User: What surface does this minibinder cover? The target is an SDR family NAD(P)-dependent oxidoreductase.

Target sequence: MTFPVLEGKVAIVTGAPMGMGESTAKLFAEAKAKVVIADFNEEKGCQVAEEIKAAGGEATFVKVDISNSEQVQEMVTFTVETYGKRVATQNMSTVT

Starting binder: SDNWNLLAILFDGKDPPPPFAKILKALARGEPPPPDVEEDKEYTLKDGTTVKLVREEINGEYFYKIYIKN

Modelled complex:
Amino acid sequence: MTFPVLEGKVAIVTGAPMGMGESTAKLFAEAKAKVVIADFNEEKGCQVAEEIKAAGGEATFVKVDISNSEQVQEMVTFTVETYGKRVATQNMSTVT
Amino acid sequence: SDNWNLLAILFDGKDPPPPFAKILKALARGEPPPPDVEEDKEYTLKDGTTVKLVREEINGEYFYKIYIKN
């Protein structure tokens, strides 16, 4: 059963290749979030992104060294500034 | 210093997402916590996984970090 409770939101998943991140990303996509898979393992990350898209979801892969917490935090900040502003701009069309 | 690992980050601009319970339900794979989710509080999910939510504000935008304890 799909709950679109995250429609219009962005989720960055820094999943260890241990499967928990993969499961979380798929759940978020089922909830209609736009999922960014941030992982160093490009082959696995792209595979998960492709599986999400094949299931009708929205996903993108970005290669990140997840062992470097500063790179992960910088990527988070950049994504929030970029995608968060886009979401707010869409809602601004109904405000004076 | 603790065994917390960052798993996911959710954001939608300045507004917080719908109630924390829905986010926790998705993370826990269908077992929602109570509606009054407290920040930085540890929760143990149905499968024994311990998680916590941390809300942060960066440059006027709210986002939620989901940590998992191994």

Model: It covers a largely hydrophobic strand, target V10 to T14, and the neighboring helices. The binder's first strand pairs with it through backbone hydrogen bonds. All structures and outcomes here are computed, with nothing measured in a laboratory.

User: Evaluate L to T at position 6, I to W at 9 and G to T at 13.

Model: This variant probably underperforms the starting design. Binder L6 and I9 normally hydrogen-bond to target T14 and I12, with I9 also touching target V76. No reliable pose emerges. Tryptophan may crowd the pairing, though its effect is not isolated.

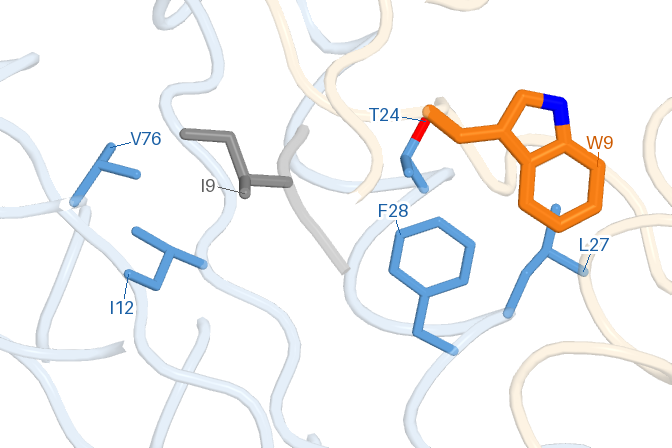
I to W at position 9, overlaid on the earlier pose near target I12 and V76, with the old side chain gray, the new orange and target residues blue. Here and below, any dashes link polar atoms that lie close in one sampled model; the text follows the consensus of the predictions, so the two can differ.

User: Is I to V at position 58 deleterious?

Model: Yes, it is predicted to be. The binder's placement becomes uncertain, yet I58, in its third strand, has no stable target contact to explain this.

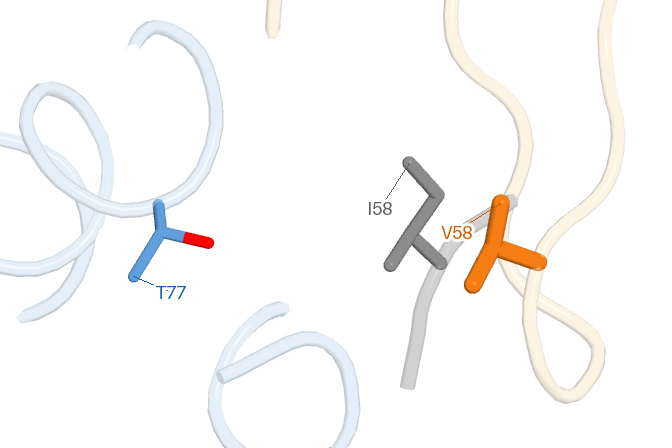
I to V at position 58, near target T77.

User: Should L to M at position 7 and R to A at 29 go into affinity maturation?

Model: No; they seem to undermine predicted binding. Binder L7 hydrogen-bonds to target T14 and rests against M20 and T24, while binder R29 makes no lasting contact. The variant has no dependable pose, perhaps because flexible methionine fits less snugly than leucine.

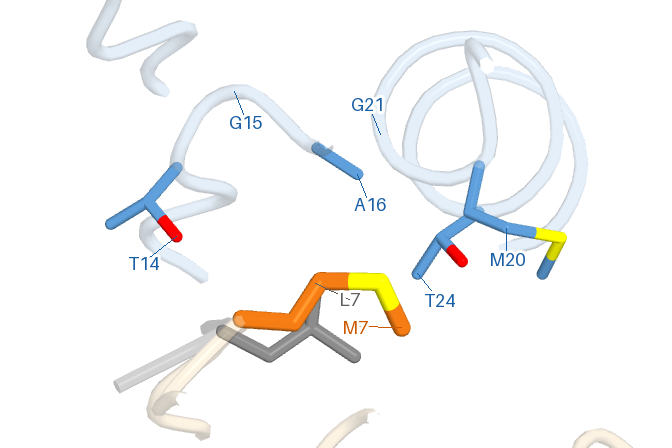
L to M at position 7, near target T14, M20 and T24.

User: How does R to K at position 29 compare?

Model: It probably underperforms the starting design. This loop replacement keeps its positive charge and removes no persistent contact, so the resulting uncertain pose is unexplained.

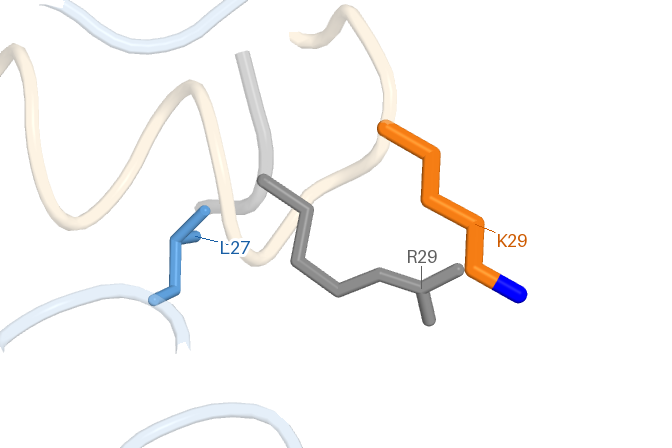
R to K at position 29, near target L27.

User: Are N to R at position 5, K to A at 25 and A to D at 28 deleterious?

Model: No; they are predicted to be advantageous, and this becomes the current lead. None of these positions held a contact before. Now binder R5 grazes target T14 and G15, binder A25 meets target F3, and binder D28 stays free. Binder L10 and A26 also gain target L6, suggesting that the helix settles onto the target's hydrophobic N-terminal loop.

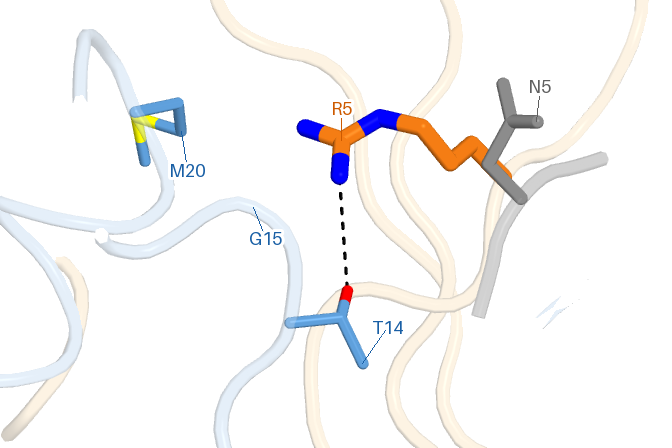
N to R at position 5, near target T14 and G15.

User: Should I to V at position 58 go into maturation on this new background?

Model: It is optional; predicted binding seems unaffected, and the lead stays. Binder I58 only brushes target Q73, so the shorter valine apparently loses little. The same replacement can fare differently on different backgrounds.

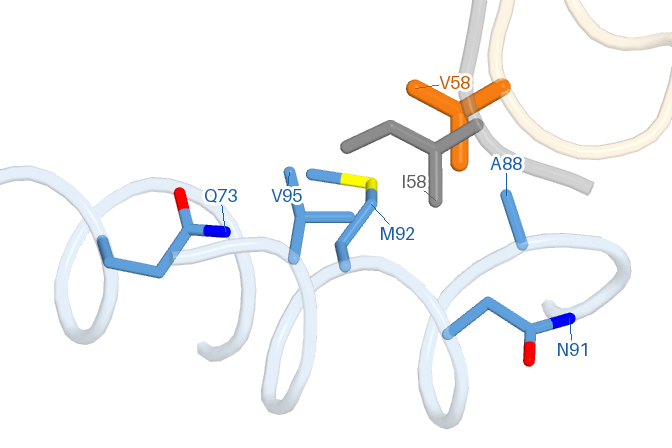
I to V at position 58, near target Q73.

User: Evaluate L to M at position 7, L to K at 10 and A to D at 26.

Model: This probably falls far below the current lead. Besides altering binder L7, it puts charges where binder L10 touches target L6, K9 and A11, and binder A26 touches target L6 and F28. No credible pose remains, plausibly because burying charges against nonpolar groups is costly.

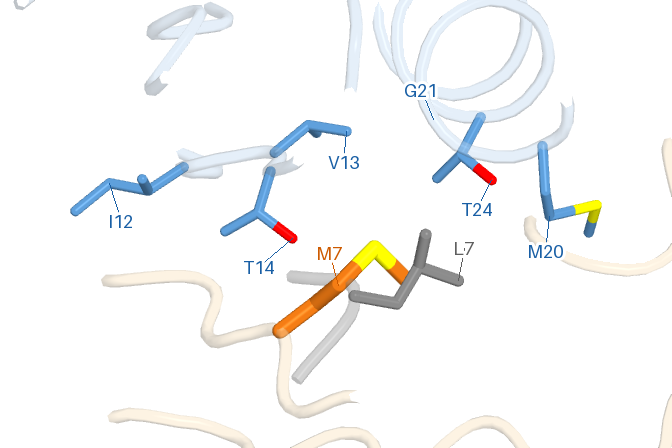
L to M at position 7, overlaid on the earlier pose near target T14, M20 and T24.

User: Are A to K at position 25, D to A at 28 and E to Y at 61 deleterious?

Model: Yes, strongly so in the prediction. The binder has no settled placement. Of these residues, only binder A25 has a steady contact, with target F3. Restoring lysine may spoil it, but the other replacements could contribute.

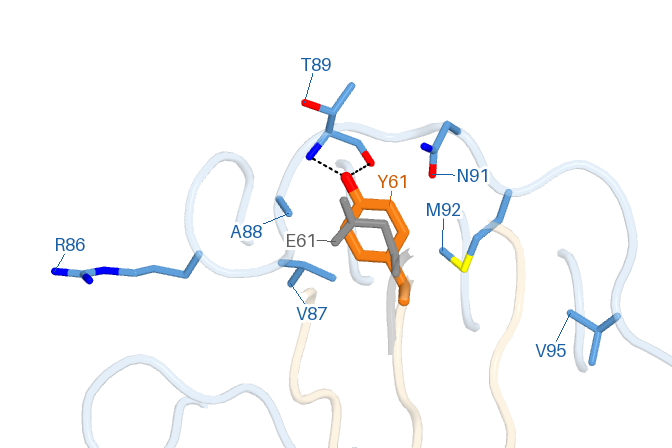
E to Y at position 61, near target R86 and A88.

User: Should P to I at position 19 and F to Y at 20 go into maturation?

Model: Yes; they seem to boost predicted binding and give the new lead. Both helix positions previously lacked contacts. Binder I19 just reaches target K9, while binder Y20 stays unengaged. That explains little, though removing proline may change how the helix sits.

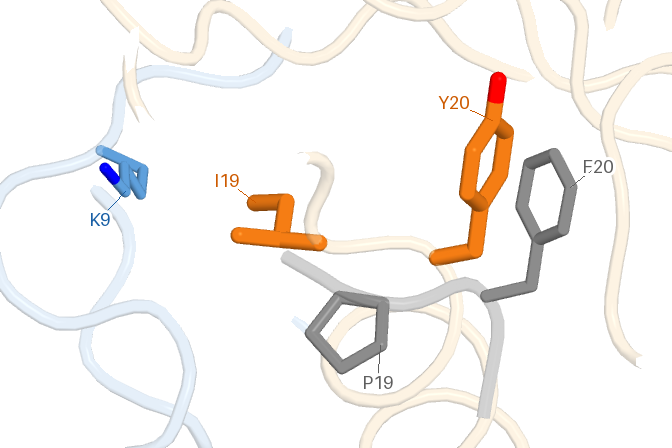
P to I at position 19 and F to Y at 20, near target K9.

User: How do D to P at position 12, A to K at 26 and L to S at 45 compare?

Model: They probably underperform the current lead by far. Binder P12 contacts target K9 but cannot keep aspartate's salt bridge. Binder K26 trades target L6 and F28 for L27, and binder S45 loses a faint touch on target M20. The pose shifts, and new contacts elsewhere apparently fail to compensate.

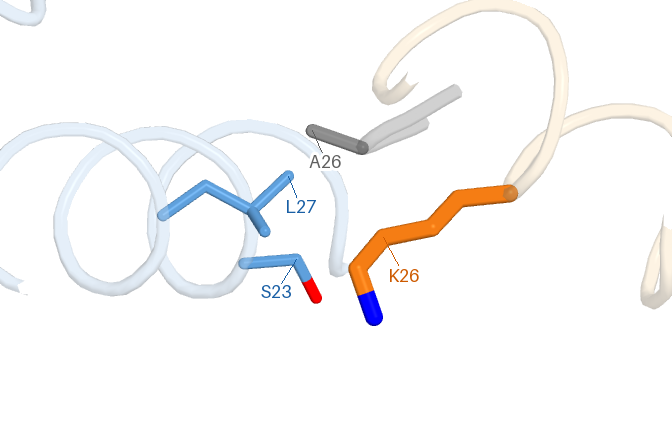
A to K at position 26 near target S23 and L27, with the old binder overlaid on the new pose.

User: Is P to V at position 17 deleterious?

Model: No; it is predicted to help and joins the lead. Neither residue holds a target contact, so the cause is unclear. Removing another proline may relax the start of the binder's helix.

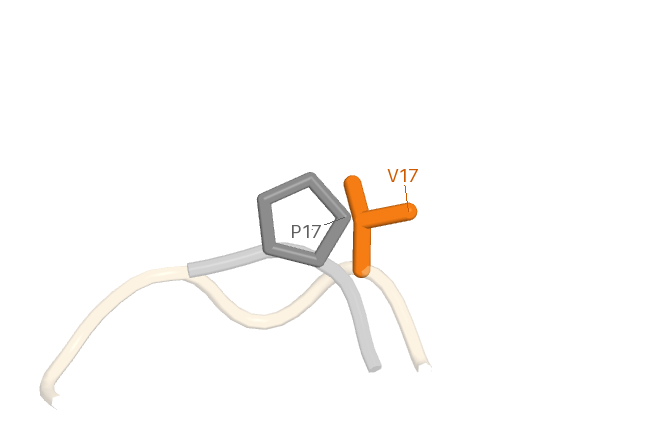
P to V at position 17, with no target residue close enough to draw.

User: Should K to L at position 22 go into maturation?

Model: No; it seems to weaken predicted binding. Leucine keeps lysine's contact with target V5, but binder L10 loses target F28 and binder A25 loses target F3. The cost appears to come from disturbed packing nearby.

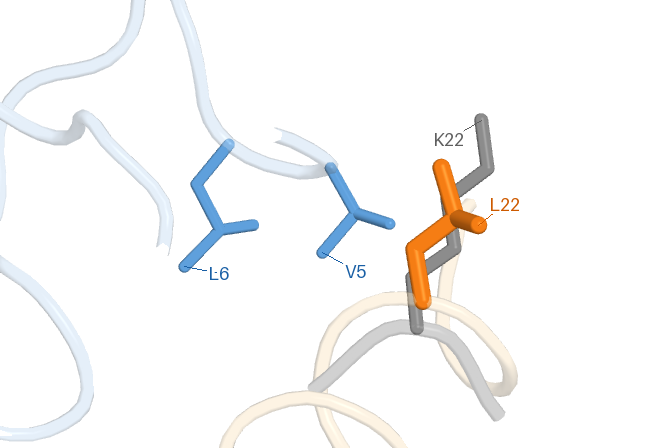
K to L at position 22, near target V5 and L6.

User: Evaluate L to H at position 7 and I to R at 23.

Model: The pair probably does much worse than the current lead. Binder L7 lies against target M20 and T24, and binder I23 skims target L6 and F28. With polar replacements, no convincing pose forms, which suggests this oily surface suits them poorly.

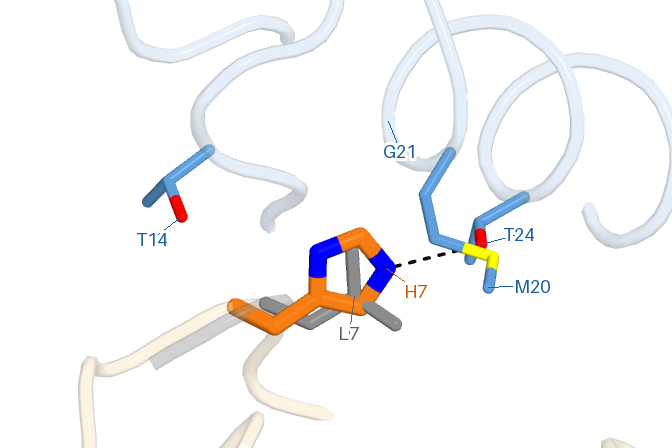
L to H at position 7, near target T14, M20 and T24.

User: Are F to L at position 11 and L to E at 45 deleterious?

Model: Yes, the predicted damage is large. Binder F11 nestles among target V10, I12, V76, T79 and V80, while binder L45 hardly reaches target M20. The pose becomes unreliable. Leucine may underfill the pocket, although the added charge could also matter.

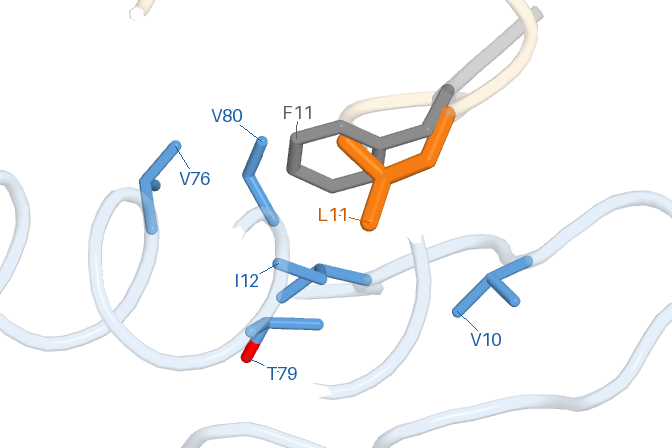
F to L at position 11, near target V10, I12, V76, T79 and V80.

User: Should D to N at position 2, R to L at 5 and G to V at 13 go into maturation?

Model: Yes; together they seem to improve predicted binding and become the current lead. Binder N2 and L5 make no steady contacts, but V13 packs against target L6 and K9, which glycine did not. As the pose shifts, binder A8 swaps target V13 for F28, binder I9 packs against target I12, and binder L7 loses target T24. The new valine is a plausible contributor, though not tested alone.

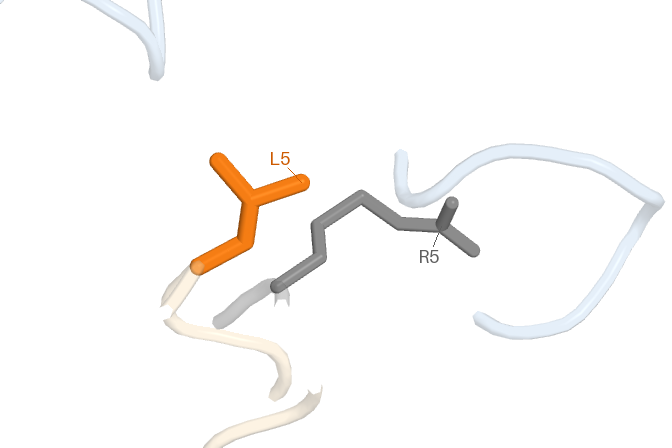
R to L at position 5, with no target residue close enough to draw.

User: How do I to R at position 9 and F to Y at 11 compare?

Model: They probably trail the current lead badly. Backbone pairing persists in a shifted pose, but binder R9 exchanges packing on target I12 for a hydrogen bond to T77. Binder Y11 touches target V80 instead of packing among V10, I12, V76 and T79. Polar groups seem a poor substitute for that hydrophobic fit.

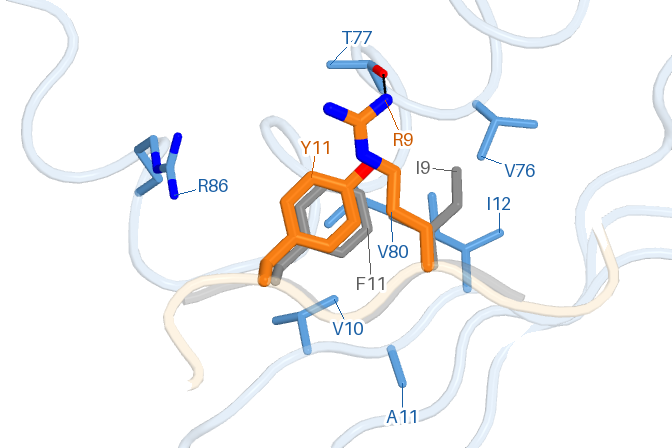
I to R at position 9 and F to Y at 11, near target I12, T77 and V80.

User: Is F to S at position 11 deleterious?

Model: Yes, it is expected to be severely so, and no trustworthy pose remains. Small, polar serine cannot fill the space among target V10, I12, V76 and T79. This lone replacement points to binder F11 as an anchor.

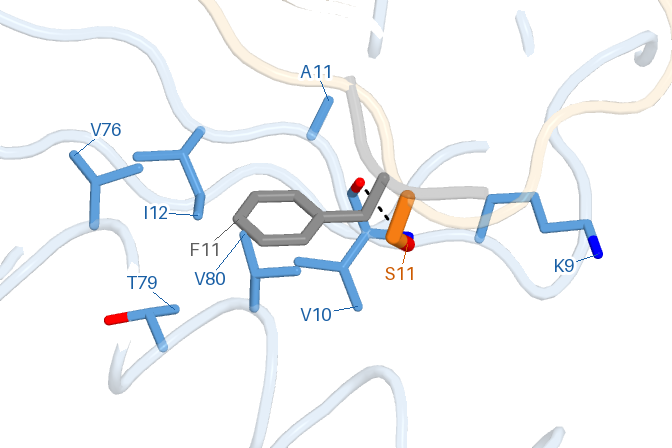
F to S at position 11, near target V10, I12, V76 and T79.

User: Should F to I at position 11, K to Y at 22 and F to Y at 63 go into maturation?

Model: No; they seem to reduce predicted binding. Binder I11 keeps target V10 and I12 but trades V76 and T79 for V80. Binder Y22 leaves target F3 for V5, L27 and A31, and binder Y63 gains target V76 and V80. The shifted pose also breaks binder D12's salt bridge to target K9, so the gains apparently fall short of the losses.

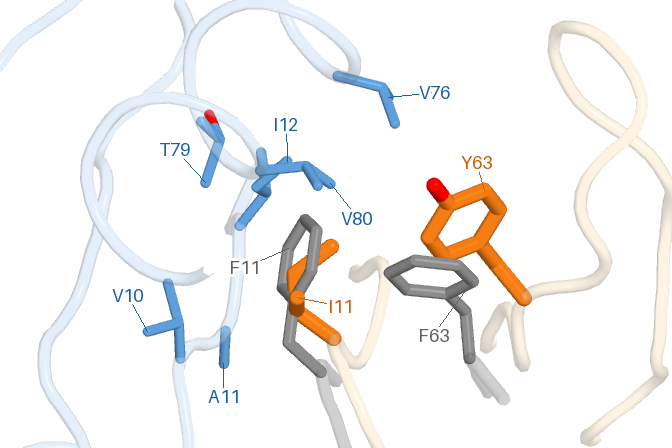
F to I at position 11 and F to Y at 63, near target V10, I12, V76 and V80.

User: Evaluate V to E at position 13 and K to V at 22.

Model: This probably underperforms the current lead by a wide margin. Binder E13 forms a salt bridge with target K9 but gives up valine's packing on target L6 and K9. Binder V22 and P18 lose target F3, and binder I19 loses target L27. The charge pair seems not to repay that lost packing.

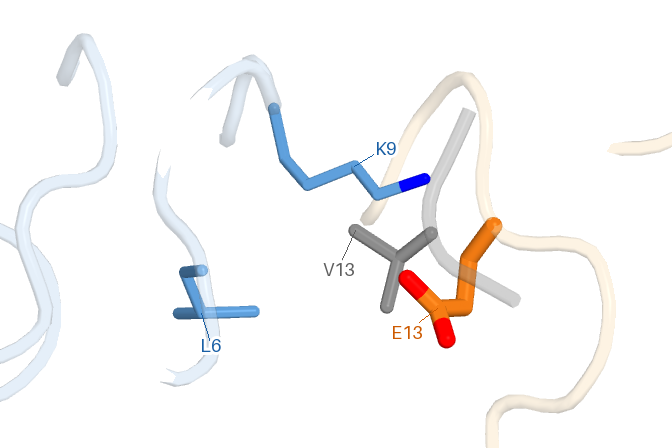
V to E at position 13 and K to V at 22, near target L6 and K9.

User: Which design is best overall, and what does this target want?

Model: The best is the lead that gains N2, L5 and V13, retaining the earlier V17, I19, Y20, A25 and D28. Its interface is confidently modelled, and it is predicted to far outperform the start.

Final binder: SNNWLLLAILFDVKDPVPIYAKILAALDRGEPPPPDVEEDKEYTLKDGTTVKLVREEINGEYFYKIYIKN

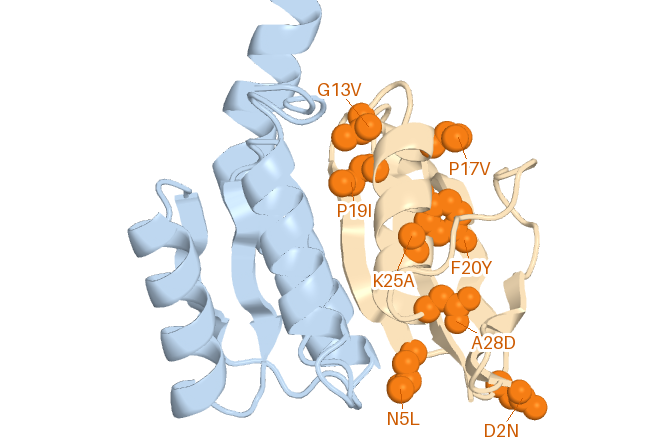
The final complex, with the target pale blue, the binder pale orange and side chains that differ from the start as orange spheres.

The predictions favor a binder strand paired with target V10, I12 and T14 and lined with hydrophobic side chains. The clearest preference is phenylalanine at binder position 11, against target V10, I12, V76 and T79. Binder L7 covers target M20, binder I9 covers target I12, and binder L10 covers target L6 and F28. In the following loop, binder D12 supplies a negative charge for target K9, and binder V13 adds nonpolar packing.

On the binder's helix, the predictions favor nonpolar I19 and I23 against target F28, lysine at 22 beside target F3, small alanines at 25 and 26, and no proline at 17 or 19. They disfavor shrinking binder F11, putting charges on the hydrophobic face and trading packing for polar contacts, though many of these preferences rest on combined replacements.